Engineer: A phenylalanine sits in a loop just ahead of an alanine-rich helix in our target, a head decoration protein from Comamonadaceae. The starting design is a 64-residue minibinder.

Target: MQSCCNAAGVTRDVFTPDDLIVGDHVQTTEALLTGGVAYARGDLLGVDATNTVSLVADPANAKYIMPFTLTAAEATAHAATGNQLQFYSQGEFAQDRVKLAGVALTAPQIVAAKAALGPQKIELRRVL

Starting binder: SPEYVRYTDKDGNIKVEYKEADGFDIYNFRDKNGRILATLIISPDGKPKLLYAPGTDKDLIKLQ

Modelled complex:
């Protein structure tokens, strides 16, 4: 007999809808957004000398975590306004929900991301 | 005229900034200290997306 593959549906009834944030002391900073690319919530971000965030290719360069999922068109339009947006700058986050350009981190990438983010008080945690 | 967002400014301290680019309408809702409480993005097809900063009281700023 094949059991329903997601018998853990009961467990989702009691969990928060936000799988990324672990704790309750999340902080944000404001910065400019690089347009021309899509973003997913949980993406690792770097920041340049003009206080402009962009996706990182190497988790060792991570500074912030993306709170929002934006299409490339939305990101481009927002960047063209010159407005700032808020990005996670401190807090505890589920390591399995943090991404490198939309893709979940490998184990070595998690180690690198923890090393880059720890000094900024961003903690990546394993969640059950 | 129809509005996508209702906000209750009980202390008169929410500032609304509006800019348009590429057919998108983009609003920032800021507190008196300049901190972004929420951002509203309206796509060219009229579909709204309301992005809240952590800790924003959602009863102050709501999609309609």
């Amino acid at each position: 007999m094949q059991s329903c593959c997601n018998a853990a549906g009961v467990t989702r009834d009691v969990f928060t809808p936000d799988d990324l944030i672990v704790g309750d002391h999340v902080q944000t900073t404001e910065a400019l957004l690089t347009g021309g690319v899509a973003y997913a919530r949980g993406d690792l971000l770097g920041v340049d000398a003009t206080n402009t965030v962009s996706l990182v290719a190497d988790p060792a360069n991570a500074k912030y975590i993306m709170p929002f999922t934006l299409t490339a068109a939305e990101a481009t339009a927002h960047a063209a306004t010159g407005n700032q947006l808020q990005f996670y700058s401190q807090g505890e986050f589920a390591q399995d929900r943090v991404k490198l350009a939309g893709v979940a981190l490998t184990a070595p990438q998690i180690v690198a991301a923890k090393a880059a983010l720890g000094p900024q008080k961003i903690e990546l945690r394993r969640v059950l | 005229s129809p509005e996508y967002v209702r906000y209750t400014d009980k202390d008169g301290n929410i500032k609304v900034e509006y800019k348009e680019a590429d057919g998108f309408d983009i609003y920032n809702f800021r507190d008196k200290n300049g901190r972004i409480l929420a951002t509203l993005i309206i796509s060219p097809d009229g579909k709204p997306k309301l992005l809240y900063a952590p800790g924003t009281d959602k009863d102050l700023i709501k999609l309609q």

Analyst: That phenylalanine is target Phe68, and the helix runs through target Ala73 to Thr81. Every structure and change in binding here is predicted, and none is measured. Each trial is compared with the parent sequence, the best design so far.

Engineer: What does p.Phe24Met do in the binder's second strand?

Analyst: Predicted affinity is lower. The phenylalanine lies against Ala73, Glu74 and Ala77 of the target helix, and with methionine the binder has no reliable placement. A flexible chain probably covers this patch less well than a flat ring.

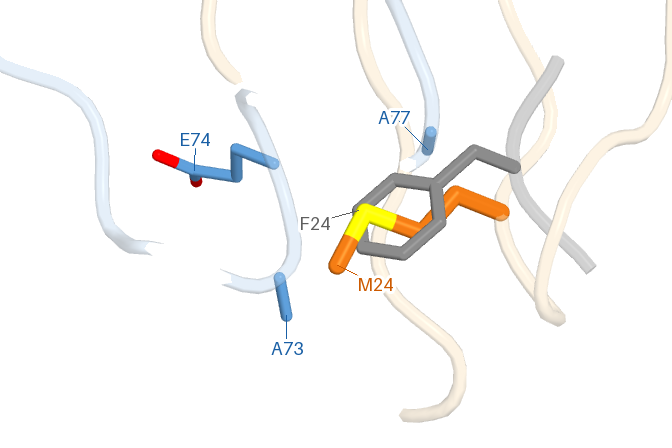
Replacement p.Phe24Met beside target Ala73, Glu74 and Ala77, with the old side chain gray, the new one orange and target residues blue. The close-ups each come from a single predicted structure, whose polar contacts are dashed; the discussion ignores those that don't recur across predictions.

Engineer: And p.Phe24Glu?

Analyst: The binder is far less likely to bind, by the model. Its position is again uncertain. Glutamate gives up the ring and would bring negative charge close to target Glu74, plausibly a double penalty.

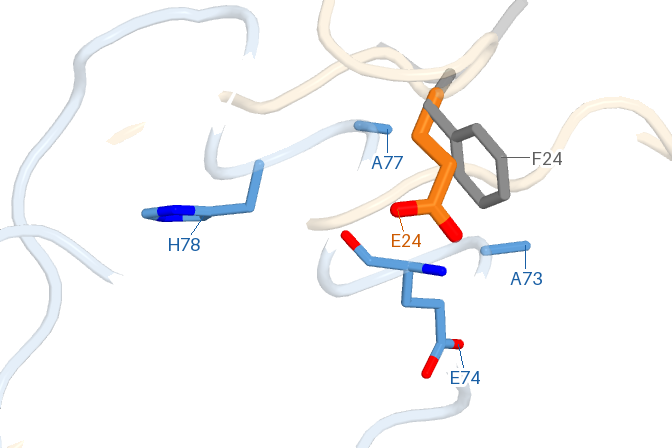
Replacement p.Phe24Glu, laid onto the parent's pose, near target Ala73, Glu74, Ala77 and His78.

Engineer: Further along that strand, what about p.Ile26Leu?

Analyst: Predicted affinity is about the same. Leucine meets target Ala77, His78 and Thr81 just as isoleucine does, although binder Ala21 loses target Ala80 and binder Ile36 loses target Gln84. The two similarly sized hydrophobic side chains seem interchangeable, and the parent sequence stays.

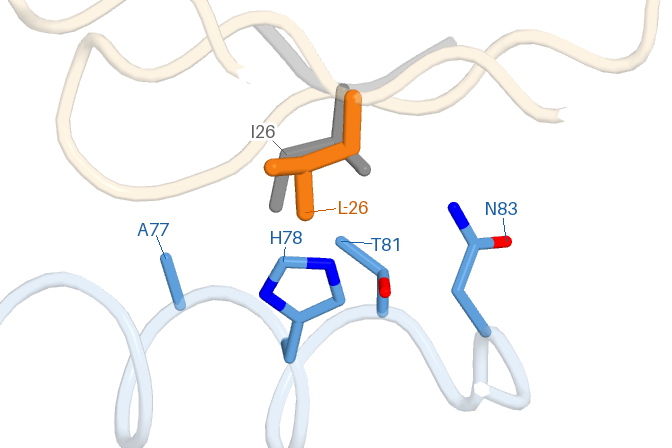
Replacement p.Ile26Leu with target Ala77, His78, Thr81 and Asn83.

Engineer: How does p.Ile26Val compare?

Analyst: It is expected to hurt. Valine keeps target Thr81 but loses Ala77 and His78, and the binder shifts. Being a carbon shorter, it apparently cannot span this face of the helix.

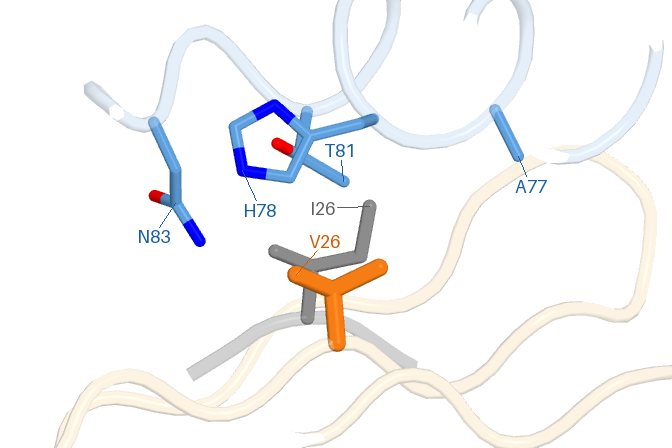
Replacement p.Ile26Val with target Ala77, His78, Thr81 and Asn83.

Engineer: What comes of p.Lys15Glu in the first strand?

Analyst: Predicted affinity is essentially unchanged. Neither side chain has a lasting contact with the target, which probably explains why reversing the charge matters so little. Lysine is retained.

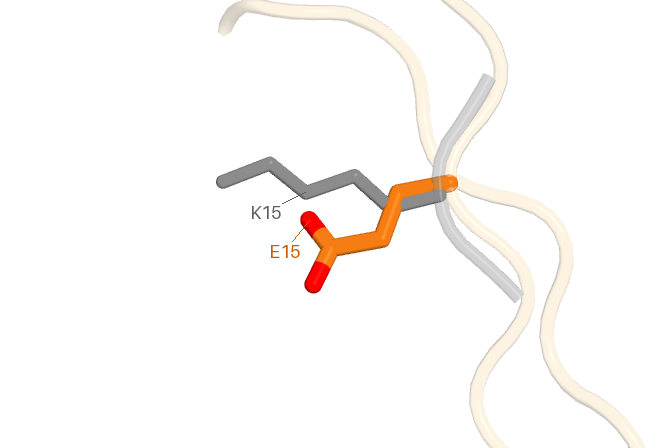
Replacement p.Lys15Glu, with no target residue close enough to be drawn.

Engineer: What about p.Ala21Phe together with p.Ala38Gln?

Analyst: The pair is expected to hurt badly. Binder Ala21 rests against target Ala77 and Ala80, while binder Ala38, in the third strand, makes no steady contact. The variant has no dependable docking position. A ring may crowd the helix, or glutamine may disturb the binder's sheet; the trial cannot separate them.

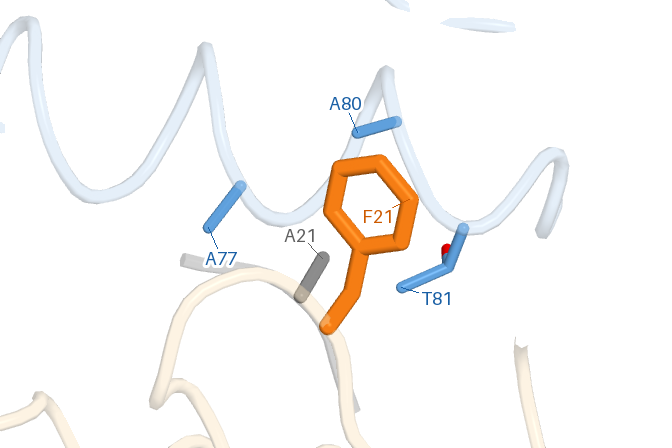
Replacement p.Ala21Phe, laid onto the parent's pose, near target Ala77, Ala80 and Thr81.

Engineer: And p.Ile36His, in a binder loop?

Analyst: By the model, the binder is about as likely to bind. Isoleucine contacts target Glu30, Gln84 and Gln86, and its backbone hydrogen-bonds to Glu30. Histidine only grazes target Glu30, Leu85 and Gln86, and binder Ala21, Thr39 and Pro54 also lose contacts. Those losses do not explain the even result. Isoleucine stays.

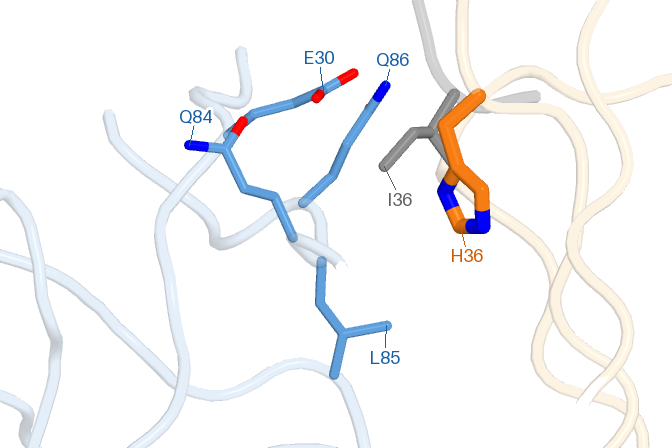
Replacement p.Ile36His with target Glu30, Gln84, Leu85 and Gln86.

Engineer: What happens with p.Asp22Lys, in the loop after the first strand?

Analyst: Predicted affinity is higher. Aspartate hardly reaches target Thr76 and Ala77, whereas lysine lies along both and extends to Ala80. Its long hydrocarbon stem probably suits these small side chains better than a short, charged carboxylate. This becomes the parent sequence.

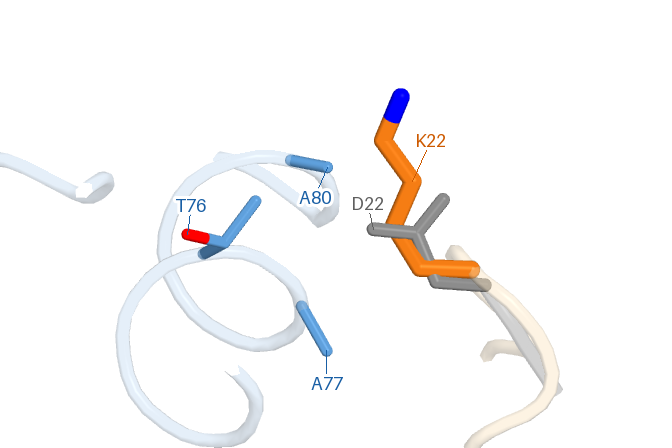
Replacement p.Asp22Lys with target Thr76, Ala77 and Ala80.

Engineer: In the fourth strand, what does p.Leu51Trp do?

Analyst: It is expected neither to help nor to hurt. Leucine touches target Phe68; tryptophan keeps that contact and adds Ala8, Gly9 and Leu70. Binder Asn28 gains a hydrogen bond to the backbone of target Gln84, and binder Ile36 gains contact with target Gln86. However, binder Lys49 loses its hydrogen bond to the backbone of target Thr69, and binder Ala53 leaves Gln86. Gains and losses may cancel, and leucine is kept.

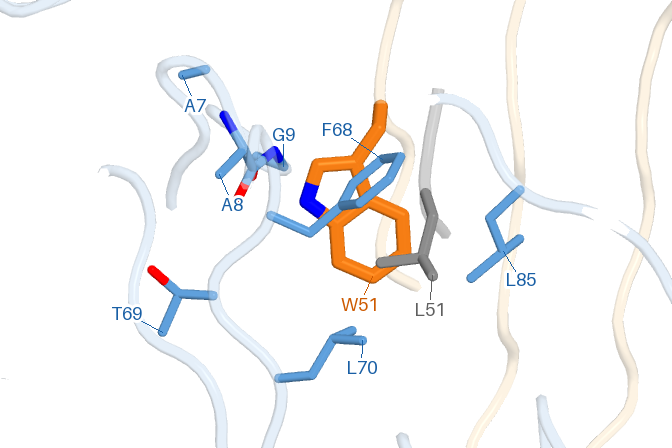
Replacement p.Leu51Trp with target Ala8, Gly9, Phe68, Thr69 and Leu70.

Engineer: How do p.Phe24Val and p.Asn28His fare together?

Analyst: Predicted affinity is much lower. The parent has binder Phe24 on the target helix and binder Asn28 just brushing target Asn83, while the variant cannot be placed with confidence. Losing the ring fits the earlier results at position 24, but the histidine may contribute too.

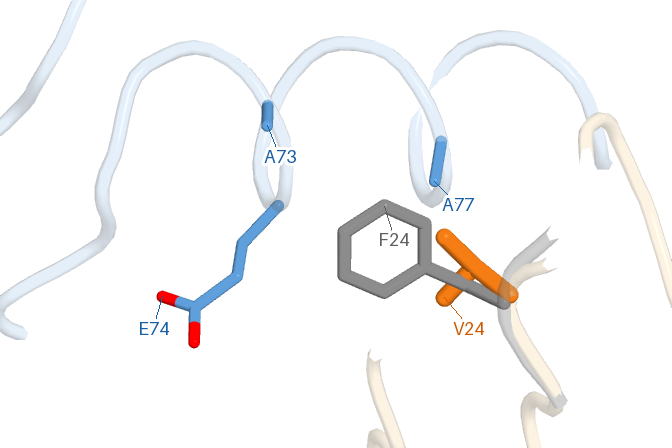
Replacement p.Phe24Val, laid onto the parent's pose, near target Ala73, Glu74 and Ala77.

Engineer: And p.Ala21Gly with p.Ile36Leu?

Analyst: That variant is much less likely to bind, by the model. No trustworthy arrangement emerges. Glycine removes the methyl group facing target Ala77 and Ala80 and may loosen the strand. Binder Ile36 only skims target Glu30, Gln84 and Gln86 in this parent, but its replacement cannot be cleared of blame.

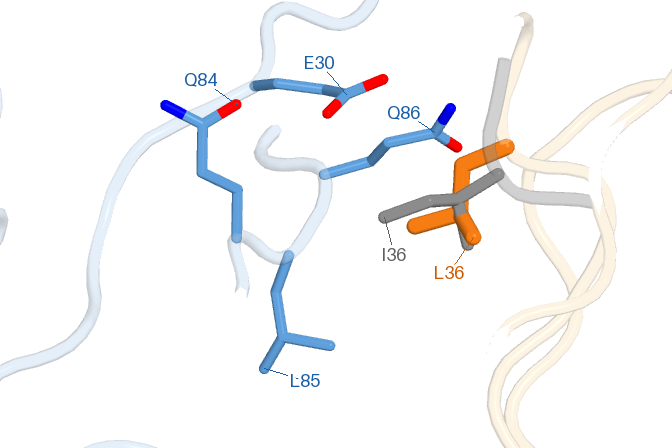
Replacement p.Ile36Leu with target Glu30, Gln84, Leu85 and Gln86.

Engineer: What about p.Lys49Asn with p.Leu51Thr, both in the fourth strand?

Analyst: They are expected to hurt severely. Binder Lys49 forms a salt bridge with target Glu74 and a hydrogen bond to the backbone of target Thr69, while binder Leu51 meets target Phe68. Asparagine is shorter and uncharged, and threonine is smaller and more polar. Either could account for the uncertain docking that follows.

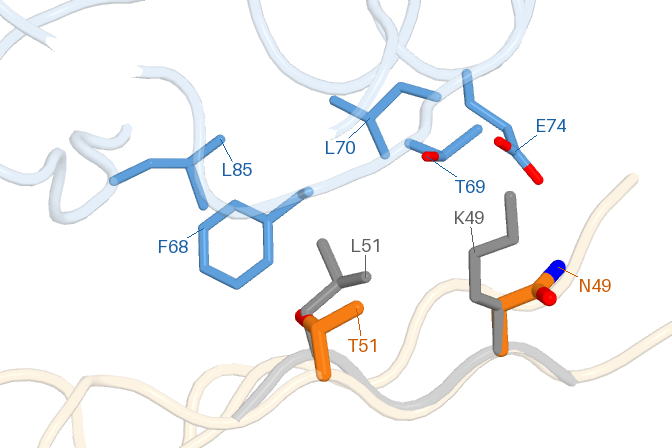
Replacements p.Lys49Asn and p.Leu51Thr, laid onto the parent's pose, near target Phe68, Thr69, Leu70 and Glu74.

Engineer: And p.Leu51Lys alone?

Analyst: Predicted affinity is far lower. Leucine's contact with target Phe68 gives way to a complex with no settled geometry. Putting a charge among target Phe68, Leu70 and Leu85 is probably costly, since they cannot replace the water around it.

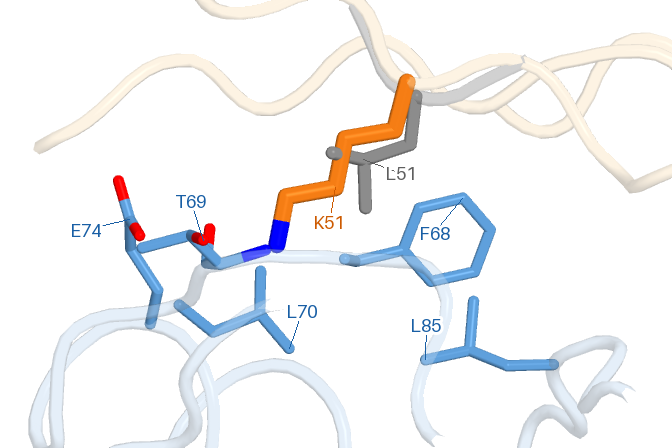
Replacement p.Leu51Lys, laid onto the parent's pose, near target Phe68, Leu70 and Leu85.

Engineer: What does p.Leu37His do in the third strand?

Analyst: It is expected to help. Leucine has no lasting target contact, and histidine only brushes target Gln86, but the binder repositions. Binder Ile36 gains contact with Gln86, and binder Ala53 with target Pro67 and Phe68, while binder Pro54 leaves target Thr28 and Tyr88. The benefit may come from this new seating more than from histidine's own contact. It is carried into the parent sequence.

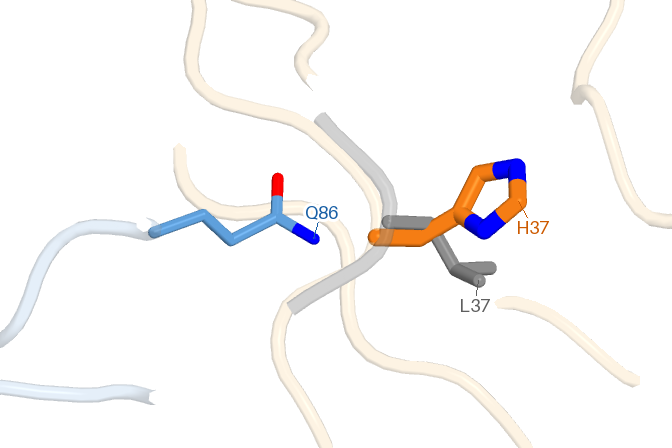
Replacement p.Leu37His near target Gln86, with the old binder laid onto the new pose.

Engineer: How about p.Gly12Pro with p.Asn28Val?

Analyst: The binder is more likely to bind, by the model. Loop position 12 has no steady target contact before or after. Asparagine at 28 lightly touches target Asn83 and Gln84, whereas valine sits against Asn83. The binder shifts, and its Ala53 loses a backbone hydrogen bond to target Tyr88. Proline may stiffen the loop and valine favors strands, but neither can be credited alone. Both join the parent sequence.

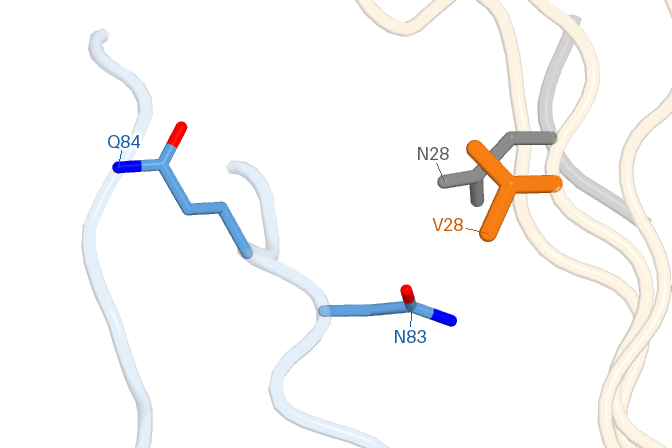
Replacement p.Asn28Val with target Asn83 and Gln84.

Engineer: What follows from p.Ala21Pro with p.Leu51Val?

Analyst: Predicted affinity is sharply lower. In this parent, binder Ala21 meets target Ala77 and Ala80, and binder Leu51 reaches target Phe68, Leu70 and Leu85. The variant's placement is unresolved. Proline may distort the first strand, valine may be too short for the hydrophobic patch, or both.

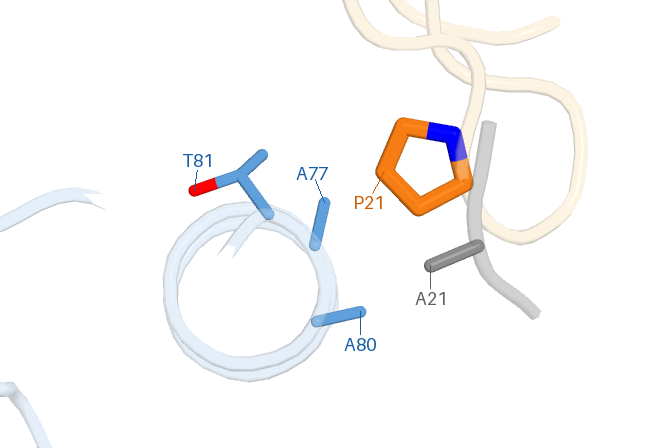
Replacement p.Ala21Pro with target Ala77, Ala80 and Thr81.

Engineer: And p.Ile26Tyr?

Analyst: It is expected to hurt greatly. Tyrosine touches and hydrogen-bonds to target His78 but gives up Ala77 and Thr81. The binder moves, its Ala21 leaves target Ala77, and its Ile36 loses a backbone hydrogen bond to target Gln86. The ring seems too bulky here, and the new hydrogen bond does not compensate.

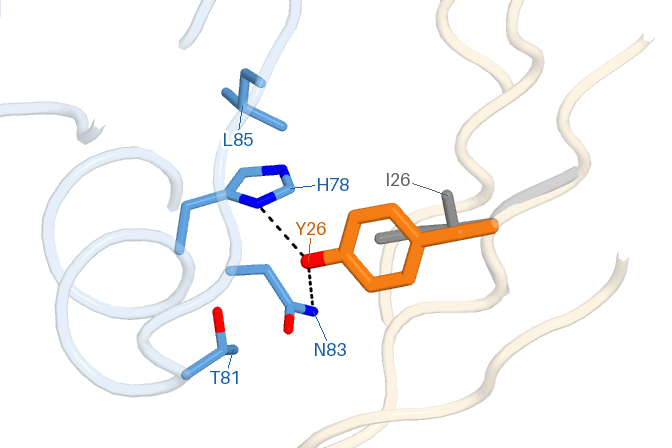
Replacement p.Ile26Tyr near target His78, Thr81, Asn83 and Leu85, with the old binder laid onto the new pose.

Engineer: What does p.Leu51Tyr give?

Analyst: By the model, the binder is less likely to bind. Tyrosine keeps target Phe68 and Leu70 but trades Leu85 for His78. The pose changes, bringing binder Lys22 onto target Thr76, binder Thr39 onto target Leu85, and binder Arg30 into a salt bridge with target Glu30. Since tryptophan is tolerated in an earlier parent, size alone is an unlikely cause; the hydroxyl may suit this patch poorly.

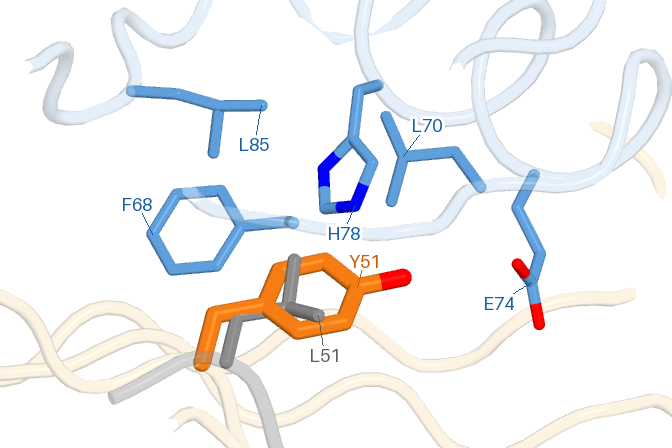
Replacement p.Leu51Tyr with target Phe68, Leu70, His78 and Leu85.

Engineer: Which design is best overall?

Analyst: The one carrying p.Gly12Pro, p.Asp22Lys, p.Asn28Val and p.Leu37His. Its predicted affinity is much higher than the starting binder's, and its interface is modelled with confidence.

Final binder: SPEYVRYTDKDPNIKVEYKEAKGFDIYVFRDKNGRIHATLIISPDGKPKLLYAPGTDKDLIKLQ

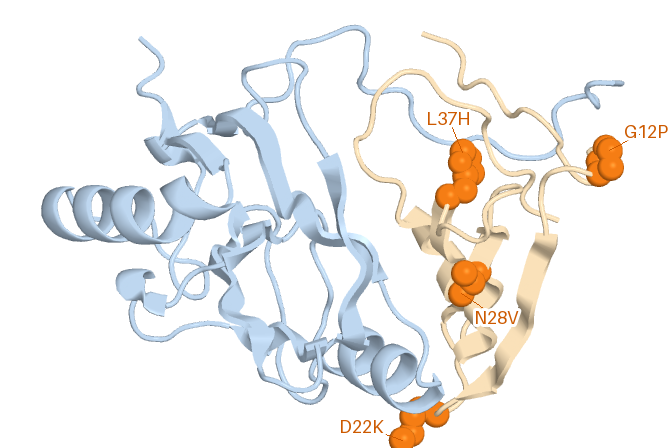
The whole final complex, with the target pale blue, the binder pale orange and side chains that differ from the start as orange spheres.

Engineer: So what does this target want from a binder?

Analyst: The predictions favor close, nonpolar cover of its helix: binder Phe24 over target Ala73, Glu74 and Ala77, and isoleucine or leucine at binder position 26 against target Ala77, His78 and Thr81. The stem of binder Lys22 extends that cover to target Ala80. Alanine is the safest choice at binder position 21, though its replacements all come paired with others.

Beside the helix, target Phe68, Leu70 and Leu85 favor a hydrophobic partner like binder Leu51. Polar contacts border these patches in the final model: binder Lys49 pairs with target Glu74, and the backbone of binder Ile36 hydrogen-bonds to target Glu30 and Gln86. Binder His37 is favored, as is Pro12 together with Val28.

The predictions argue against losing the ring at binder position 24, using valine or tyrosine at 26, and putting lysine or tyrosine at 51. They also suggest that an added contact is worth little if it displaces the existing fit.